# Antibody Fv mutations against an iron-sulfur cluster carrier protein

Target, iron-sulfur cluster carrier protein: MVNKGQIEEVLSKIVDPEIGLPITEMKLVDKIDINEKGEVSIEFHLTAPFCPPIFALHIAEEIKKNVSGIEGVKDVKVTLKGHYMAEAINKMVNKKK

Starting Fv, with VH and VL each numbered sequentially: VH: QVQLQESGPGLVKPSETLSLTCTVSGFSIRGYSLHWVRQAPGKGLEWLGVILGAGRTYYNTPFTSRLTISVDTSKNQFSLKLSSVTAADTAVYYCARGRNGIIDHWGQGTLVTVSS VL: EIVLTQSPDFQSVTPKEKVTITCRASQSIFFYLHWYQQKPDQSPKLLIKHATTLESGIPSRFSGSGSGTDFTLTINSLEAEDAATYYCQQSFSVPLTFGQGTKLEIK

Predicted starting complex, target first:
Amino acid sequence: MVNKGQIEEVLSKIVDPEIGLPITEMKLVDKIDINEKGEVSIEFHLTAPFCPPIFALHIAEEIKKNVSGIEGVKDVKVTLKGHYMAEAINKMVNKKK
Amino acid sequence: QVQLQESGPGLVKPSETLSLTCTVSGFSIRGYSLHWVRQAPGKGLEWLGVILGAGRTYYNTPFTSRLTISVDTSKNQFSLKLSSVTAADTAVYYCARGRNGIIDHWGQGTLVTVSS
Amino acid sequence: EIVLTQSPDFQSVTPKEKVTITCRASQSIFFYLHWYQQKPDQSPKLLIKHATTLESGIPSRFSGSGSGTDFTLTINSLEAEDAATYYCQQSFSVPLTFGQGTKLEIK
């Protein structure tokens, strides 16, 4: 069963593309939920609610990609909070293939 | 005091590579986006591209095959290389600092003339 | 690519006048629109960010308005030192783009 520590380790390697610091060091990750089925939900915010949407989308996609790569993870939902375009970004990053 | 200063040859021959360096002071290159913008004589501003603090680059569409932006953090510098230049590349070249897609500090600009 | 079209291209103005410059985007850029001033033989200088927010140190006679596709820069009571070319720039998407510029000259 995947645990919170495994997810936090993966998240610590994701950097803000402009600032270049890990998103965990910047305290941008707000919530990590894991269920028995290996379904993971991650909520995060950005330091600038008006940052260009392409930067916000980059971080959301990196979270989804890297957390989905952990053995035992079945599905990942990524939720951006507080950004002007959050609804659109959340739809894009959580779209099923 | 935030400063950016362009340096490099003012004259470049057609088909050669235009190479410029921007030396910065008063801030850490880490934490900002670093842009190149040019202005042909008597014309408007043209965004060439950016390198972000984590190293990712974005280039304007016409330049994707010819432009390289790179950074040397040990020298507090970033650079531009534009290959296969023509007279249409004659312009004042600005290096600039930004964040969140906004450019808040500009270098003095340096004129580069492409001529035989 | 998002095209920004400024109007007018050129305007001859008298000190103390109210001056209005417009910028129109080819698609909605919401409030991701910024204004720059470039005096003759100088580098550009940031005036206004996010359509309406005045940059620190910029005189209050400058203001910005608009959202979506239609934006306006206003100079309330023009001064001689305001003779310059003004550019809008969008940061909604890459590539970043500038308007073609509006040149103001003093009569």

All structures here are predictions, and every binding outcome is computed from them rather than measured.

## VL Phe30Ile

VL Phe30Ile, in CDR-L1, gives a far poorer predicted binder than the starting design. The original phenylalanine rests against target Tyr84 and Met85, whereas the mutant cannot be placed reliably on the target. Isoleucine is also hydrophobic, so its branched shape may be a poor substitute for the flat ring in this design.

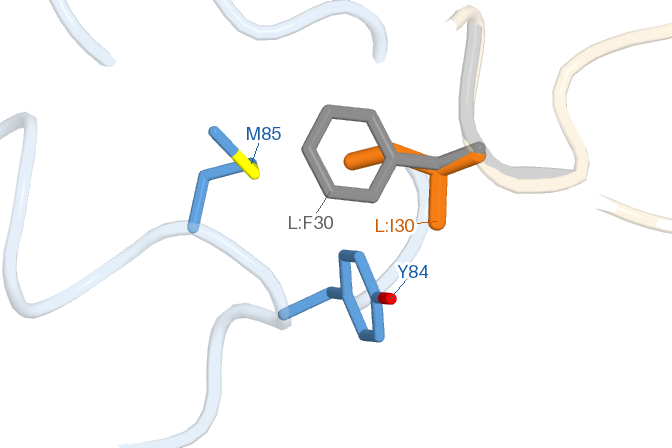
VL Phe30Ile overlaid on the earlier pose, with the old side chain gray, the new one orange, and target Tyr84 and Met85 blue. In every panel, a dashed line is a polar contact in that particular model; the description keeps to bonds found in a majority of the models.

## VH Leu52Arg

With VH Leu52Arg in CDR-H2, the Fv is a much poorer predicted binder than the start. Leucine lies against target Pro17 and Phe55, and with arginine no dependable complex emerges. A long, charged side chain probably suits these two nonpolar rings badly.

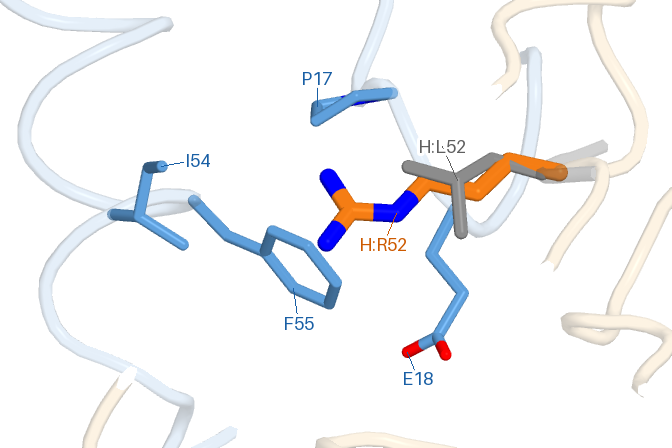
VH Leu52Arg overlaid on the earlier pose, beside target Pro17, Glu18, Ile54 and Phe55.

## VL Phe30Gly

The VL Phe30Gly mutant is a far poorer predicted binder, so the start remains the running best. Glycine removes the side chain that meets target Tyr84 and Met85, and the binding orientation becomes uncertain. The starting interface appears to depend on that contact.

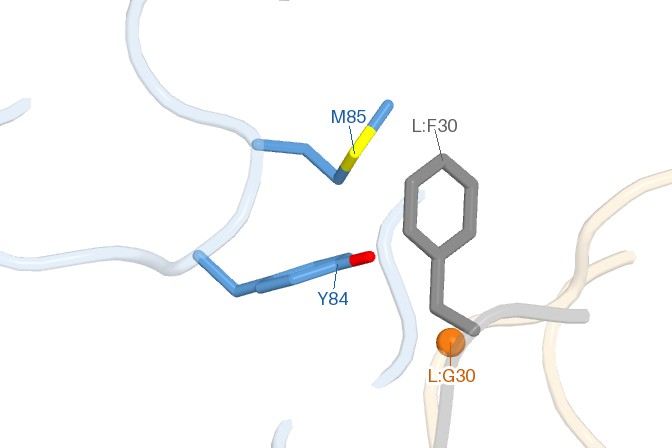
VL Phe30Gly with target Tyr84 and Met85.

## VH Ala54Ser + VL Phe31Ile

VH Ala54Ser + VL Phe31Ile makes a better predicted binder, and both mutations enter the running best. Serine keeps alanine's packing and backbone hydrogen bond with target Pro17, while its hydroxyl adds a second bond to that proline's backbone. VL Ile31 meets target Phe50 and Tyr84, as the phenylalanine does.

Elsewhere, VH Leu52 gains contact with target Glu18, and VL Tyr32 reaches target Tyr84 and Met85 but loses its hydrogen bond to the Cys51 backbone. The extra serine bond is a plausible contributor, although neither mutation is tested alone.

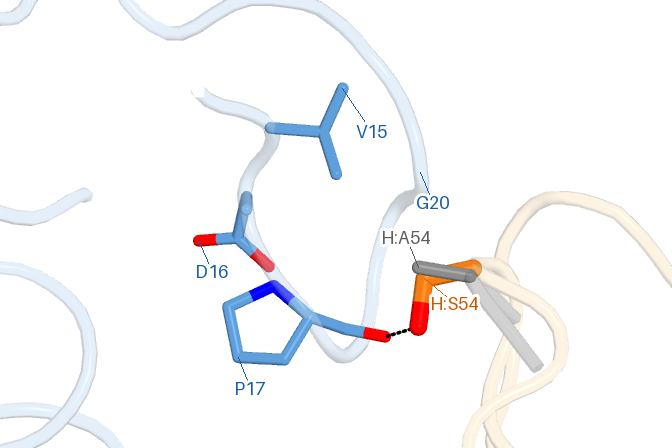
VH Ala54Ser with target Val15, Asp16, Pro17 and Gly20.

## VL Ile31Leu

Predicted binding is essentially unchanged by VL Ile31Leu, and the running best keeps isoleucine. Both isomers contact target Phe50 and Tyr84, which suggests that either aliphatic shape will do. VL Tyr32 regains its hydrogen bond to the target Cys51 backbone, with no evident net benefit.

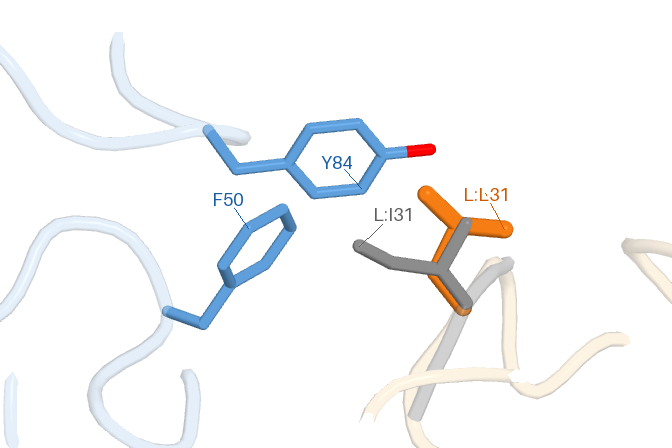
VL Ile31Leu with target Phe50 and Tyr84.

## VL Phe92Arg

In CDR-L3, VL Phe92Arg yields a far poorer predicted binder than the running best. Phenylalanine covers target Pro53 and Met85, but the arginine mutant has no convincing bound arrangement. The likely cost is trading hydrophobic packing for a charge that neither target side chain can balance.

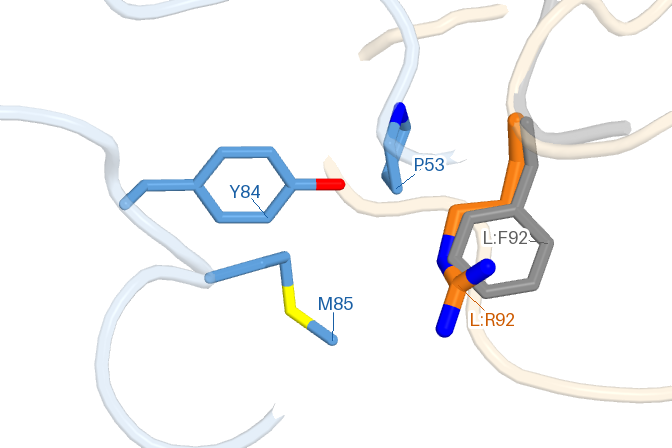
VL Phe92Arg with target Pro53, Tyr84 and Met85.

## VH Leu52His

A much poorer predicted binder results from VH Leu52His. In the running best, leucine touches target Pro17, Glu18 and Phe55, while the mutant's placement is too uncertain to assign contacts. Histidine and arginine both fare badly here, pointing to a preference for a nonpolar side chain of leucine's shape.

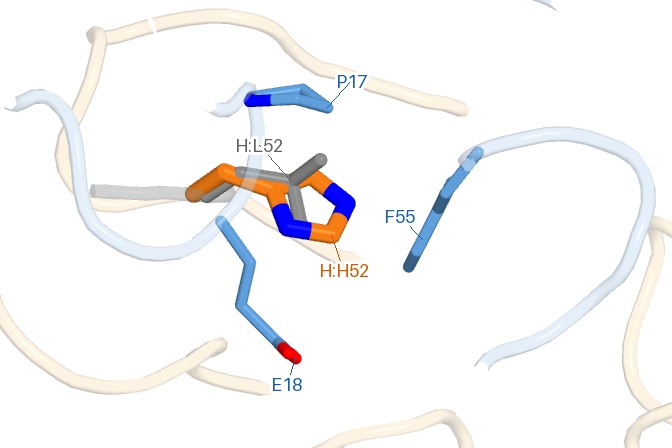
VH Leu52His overlaid on the earlier pose, beside target Pro17, Glu18 and Phe55.

## VL Phe92Gln

VL Phe92Gln makes the Fv a far poorer predicted binder. The ring lying against target Pro53 and Met85 is gone, and no reliable complex is modelled. Because glutamine is neutral, charge alone cannot explain both results at this position. Loss of the hydrophobic ring is the simpler inference.

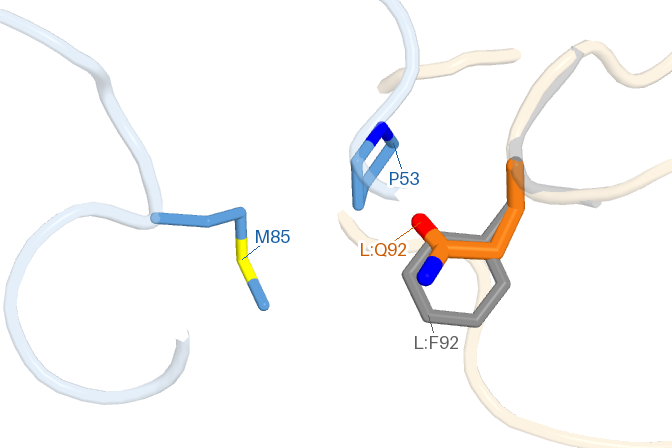
VL Phe92Gln overlaid on the earlier pose, beside target Pro53 and Met85.

## VL Ser93Asp

The VL Ser93Asp mutant is a better predicted binder and becomes the running best. This CDR-L3 serine has no consistent contact with the target, and aspartate only grazes target Ile54. The hydrogen bond from VL Tyr32 to the target Cys51 backbone returns, but it also returns with VL Ile31Leu, without a gain. The contacts therefore leave this improvement largely unexplained.

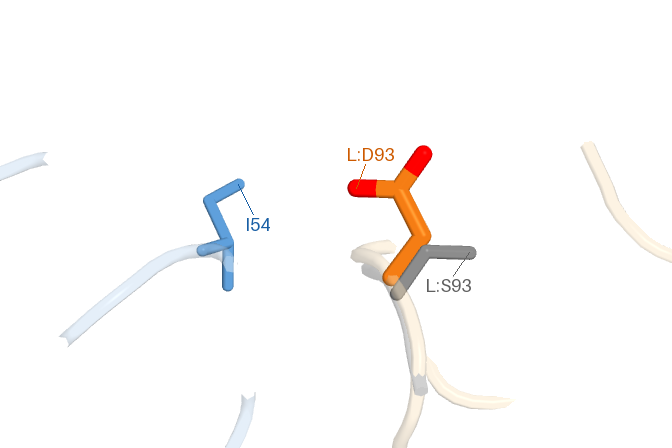
VL Ser93Asp with target Ile54.

## VL Tyr32Leu + VL His50Ile

Together, VL Tyr32Leu + VL His50Ile produce a far poorer predicted binder than the new running best. Tyrosine contacts target Phe50, Pro53, Tyr84 and Met85 and hydrogen-bonds to the Cys51 backbone. Leucine loses the Met85 contact and has no hydroxyl for the bond.

In CDR-L2, isoleucine touches target Phe50 as histidine does. That target ring also gains contact with VH Asn100 and VH Ile102 while losing VL Ile31. The rearranged packing apparently fails to replace what is lost, though the cost cannot be divided between the two mutations.

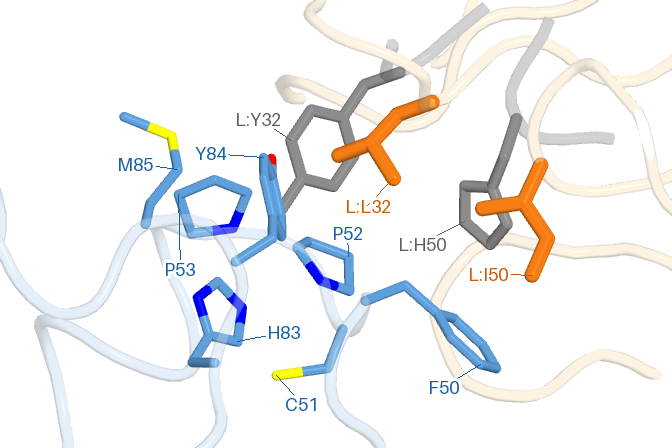
VL Tyr32Leu + VL His50Ile with target Phe50 to Pro53 and His83 to Met85.

## VL Phe30Leu + VL Tyr32Leu

The double mutant VL Phe30Leu + VL Tyr32Leu is a much poorer predicted binder. Both original rings touch target Tyr84 and Met85, and the tyrosine also engages target Phe50, Cys51 and Pro53. With two leucines, the Fv finds no trustworthy position on the target. Hydrophobicity alone seems insufficient for this part of CDR-L1.

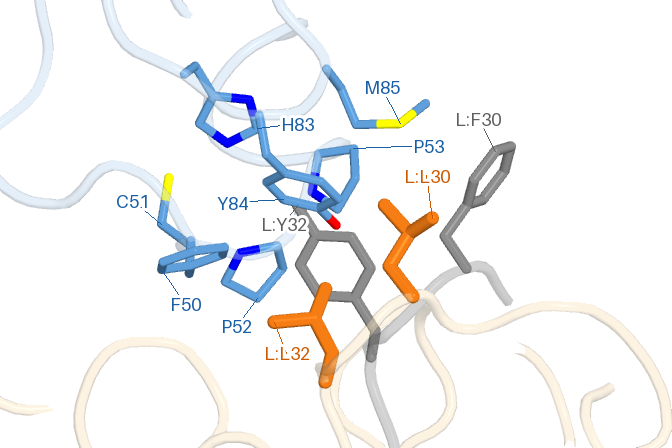
VL Phe30Leu + VL Tyr32Leu with target Phe50 to Pro53 and His83 to Met85.

## VH Tyr58Phe + VH Gly98Ala

VH Tyr58Phe + VH Gly98Ala gives a poorer predicted binder and is not kept. In the running best, VH Tyr58 leans on target Phe55, whereas phenylalanine holds no consistent contact. VH position 98, in CDR-H3, only brushes target Glu18 as either glycine or alanine. VL Tyr32 also loses its bond to the target Cys51 backbone. The missing hydroxyl, the added methyl group or both could be responsible.

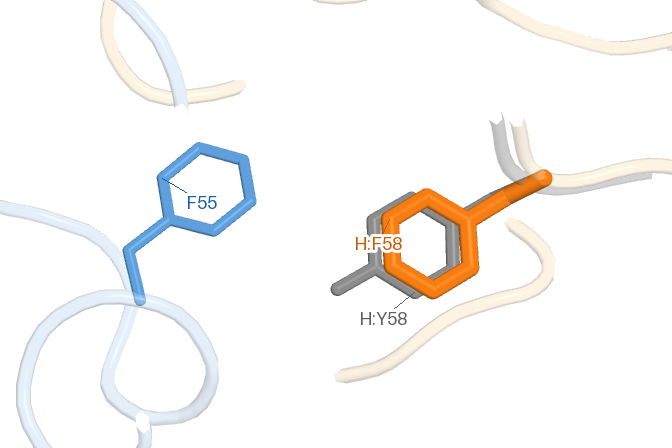
VH Tyr58Phe with target Phe55.

## VH Gly53Arg + VL Tyr32Ile

With VH Gly53Arg + VL Tyr32Ile, the Fv is a far poorer predicted binder, and its bound position is unresolved. VH Gly53 normally makes a backbone hydrogen bond with the backbone of target Glu18, a close approach that arginine might obstruct. Isoleucine removes the VL Tyr32 ring and its bond to target Cys51. Either change could account for the loss.

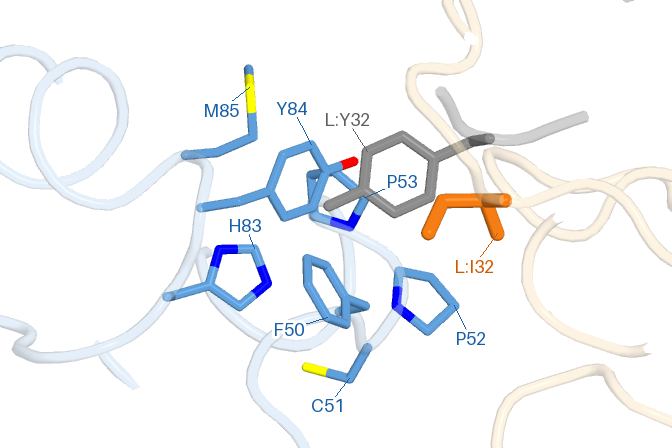
VL Tyr32Ile with target Phe50 to Pro53 and His83 to Met85.

## VL Leu96Trp

VL Leu96Trp produces a better predicted binder and joins the running best. Leucine at this CDR-L3 position makes no lasting target contact, but tryptophan reaches target Pro52 and Phe55. Its large indole ring probably fills space that leucine leaves open, offering a flat face to two nonpolar rings. This appears to outweigh the loss of a hydrogen bond between VH Arg56 and target His58.

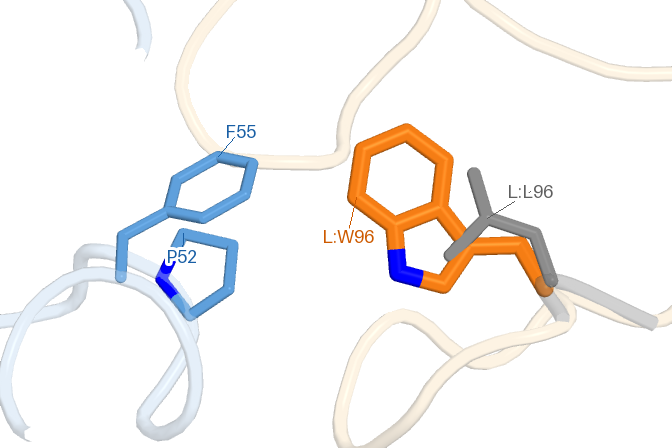
VL Leu96Trp with target Pro52 and Phe55.

## VL Phe30Gly in the VL Trp96 background

Applied to this running best, VL Phe30Gly gives a comparable predicted binder and is not carried forward. Packing against target Tyr84 and Met85 shrinks to a glancing contact with Tyr84. The same mutation is very costly in the starting design, so the accumulated changes may supply enough support to make this ring dispensable. A mutation's effect depends on the surrounding sequence.

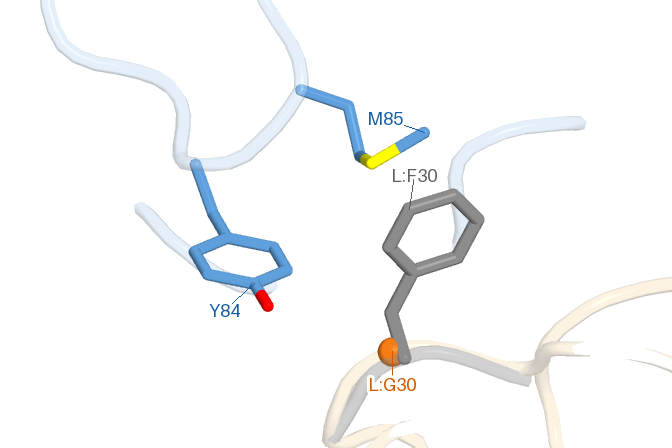
VL Phe30Gly beside target Tyr84 and Met85.

## The overall best design

The best design carries VH Ala54Ser + VL Phe31Ile + VL Ser93Asp + VL Leu96Trp. It is a far better predicted binder than the start, and its interface is modelled with confidence.

Its sequence is: VH: QVQLQESGPGLVKPSETLSLTCTVSGFSIRGYSLHWVRQAPGKGLEWLGVILGSGRTYYNTPFTSRLTISVDTSKNQFSLKLSSVTAADTAVYYCARGRNGIIDHWGQGTLVTVSS VL: EIVLTQSPDFQSVTPKEKVTITCRASQSIFIYLHWYQQKPDQSPKLLIKHATTLESGIPSRFSGSGSGTDFTLTINSLEAEDAATYYCQQSFDVPWTFGQGTKLEIK

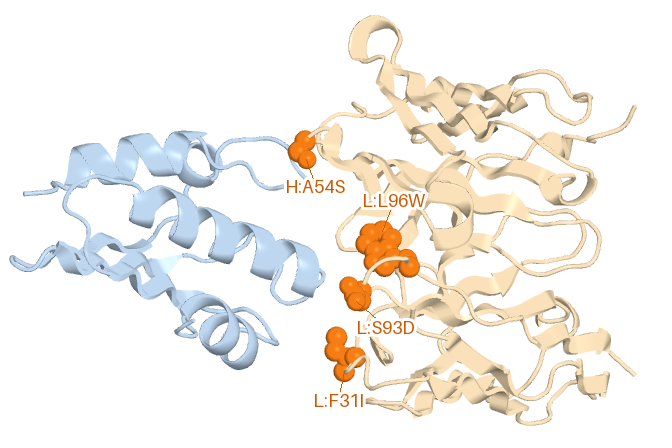
The whole final complex, with the target pale blue, the binder pale orange and side chains that differ from the start as orange spheres.

## What this target wants from a binder

At the target's Pro17 and Glu18 loop, the predictions favor small residues that form hydrogen bonds: VH Ser33, Gly53 and Ser54. VH Arg99 and Asn100 also engage target Glu18. Nonpolar VH Leu52 links this loop to target Phe55, and both arginine and histidine are strongly disfavored in its place.

Across target Phe50 to Phe55, Tyr84 and Met85, the predictions favor broad hydrophobic contact, much of it aromatic. VL position 92 prefers phenylalanine to arginine or glutamine, and VL position 96 prefers tryptophan to leucine. VL Tyr32 supplies both packing and a hydrogen bond. Every mutant with an aliphatic residue there fares far worse, although each carries a second mutation.

VL position 31 accepts isoleucine or leucine, and VL position 93 favors aspartate over serine for unclear reasons. VL Phe30 matters greatly in the starting design but can give way to glycine in the best one. Overall, the predictions favor preserving the backbone hydrogen bonds, keeping VH Tyr58 and Gly98 together, and avoiding polar replacements for the side chains that cover the target's nonpolar surface.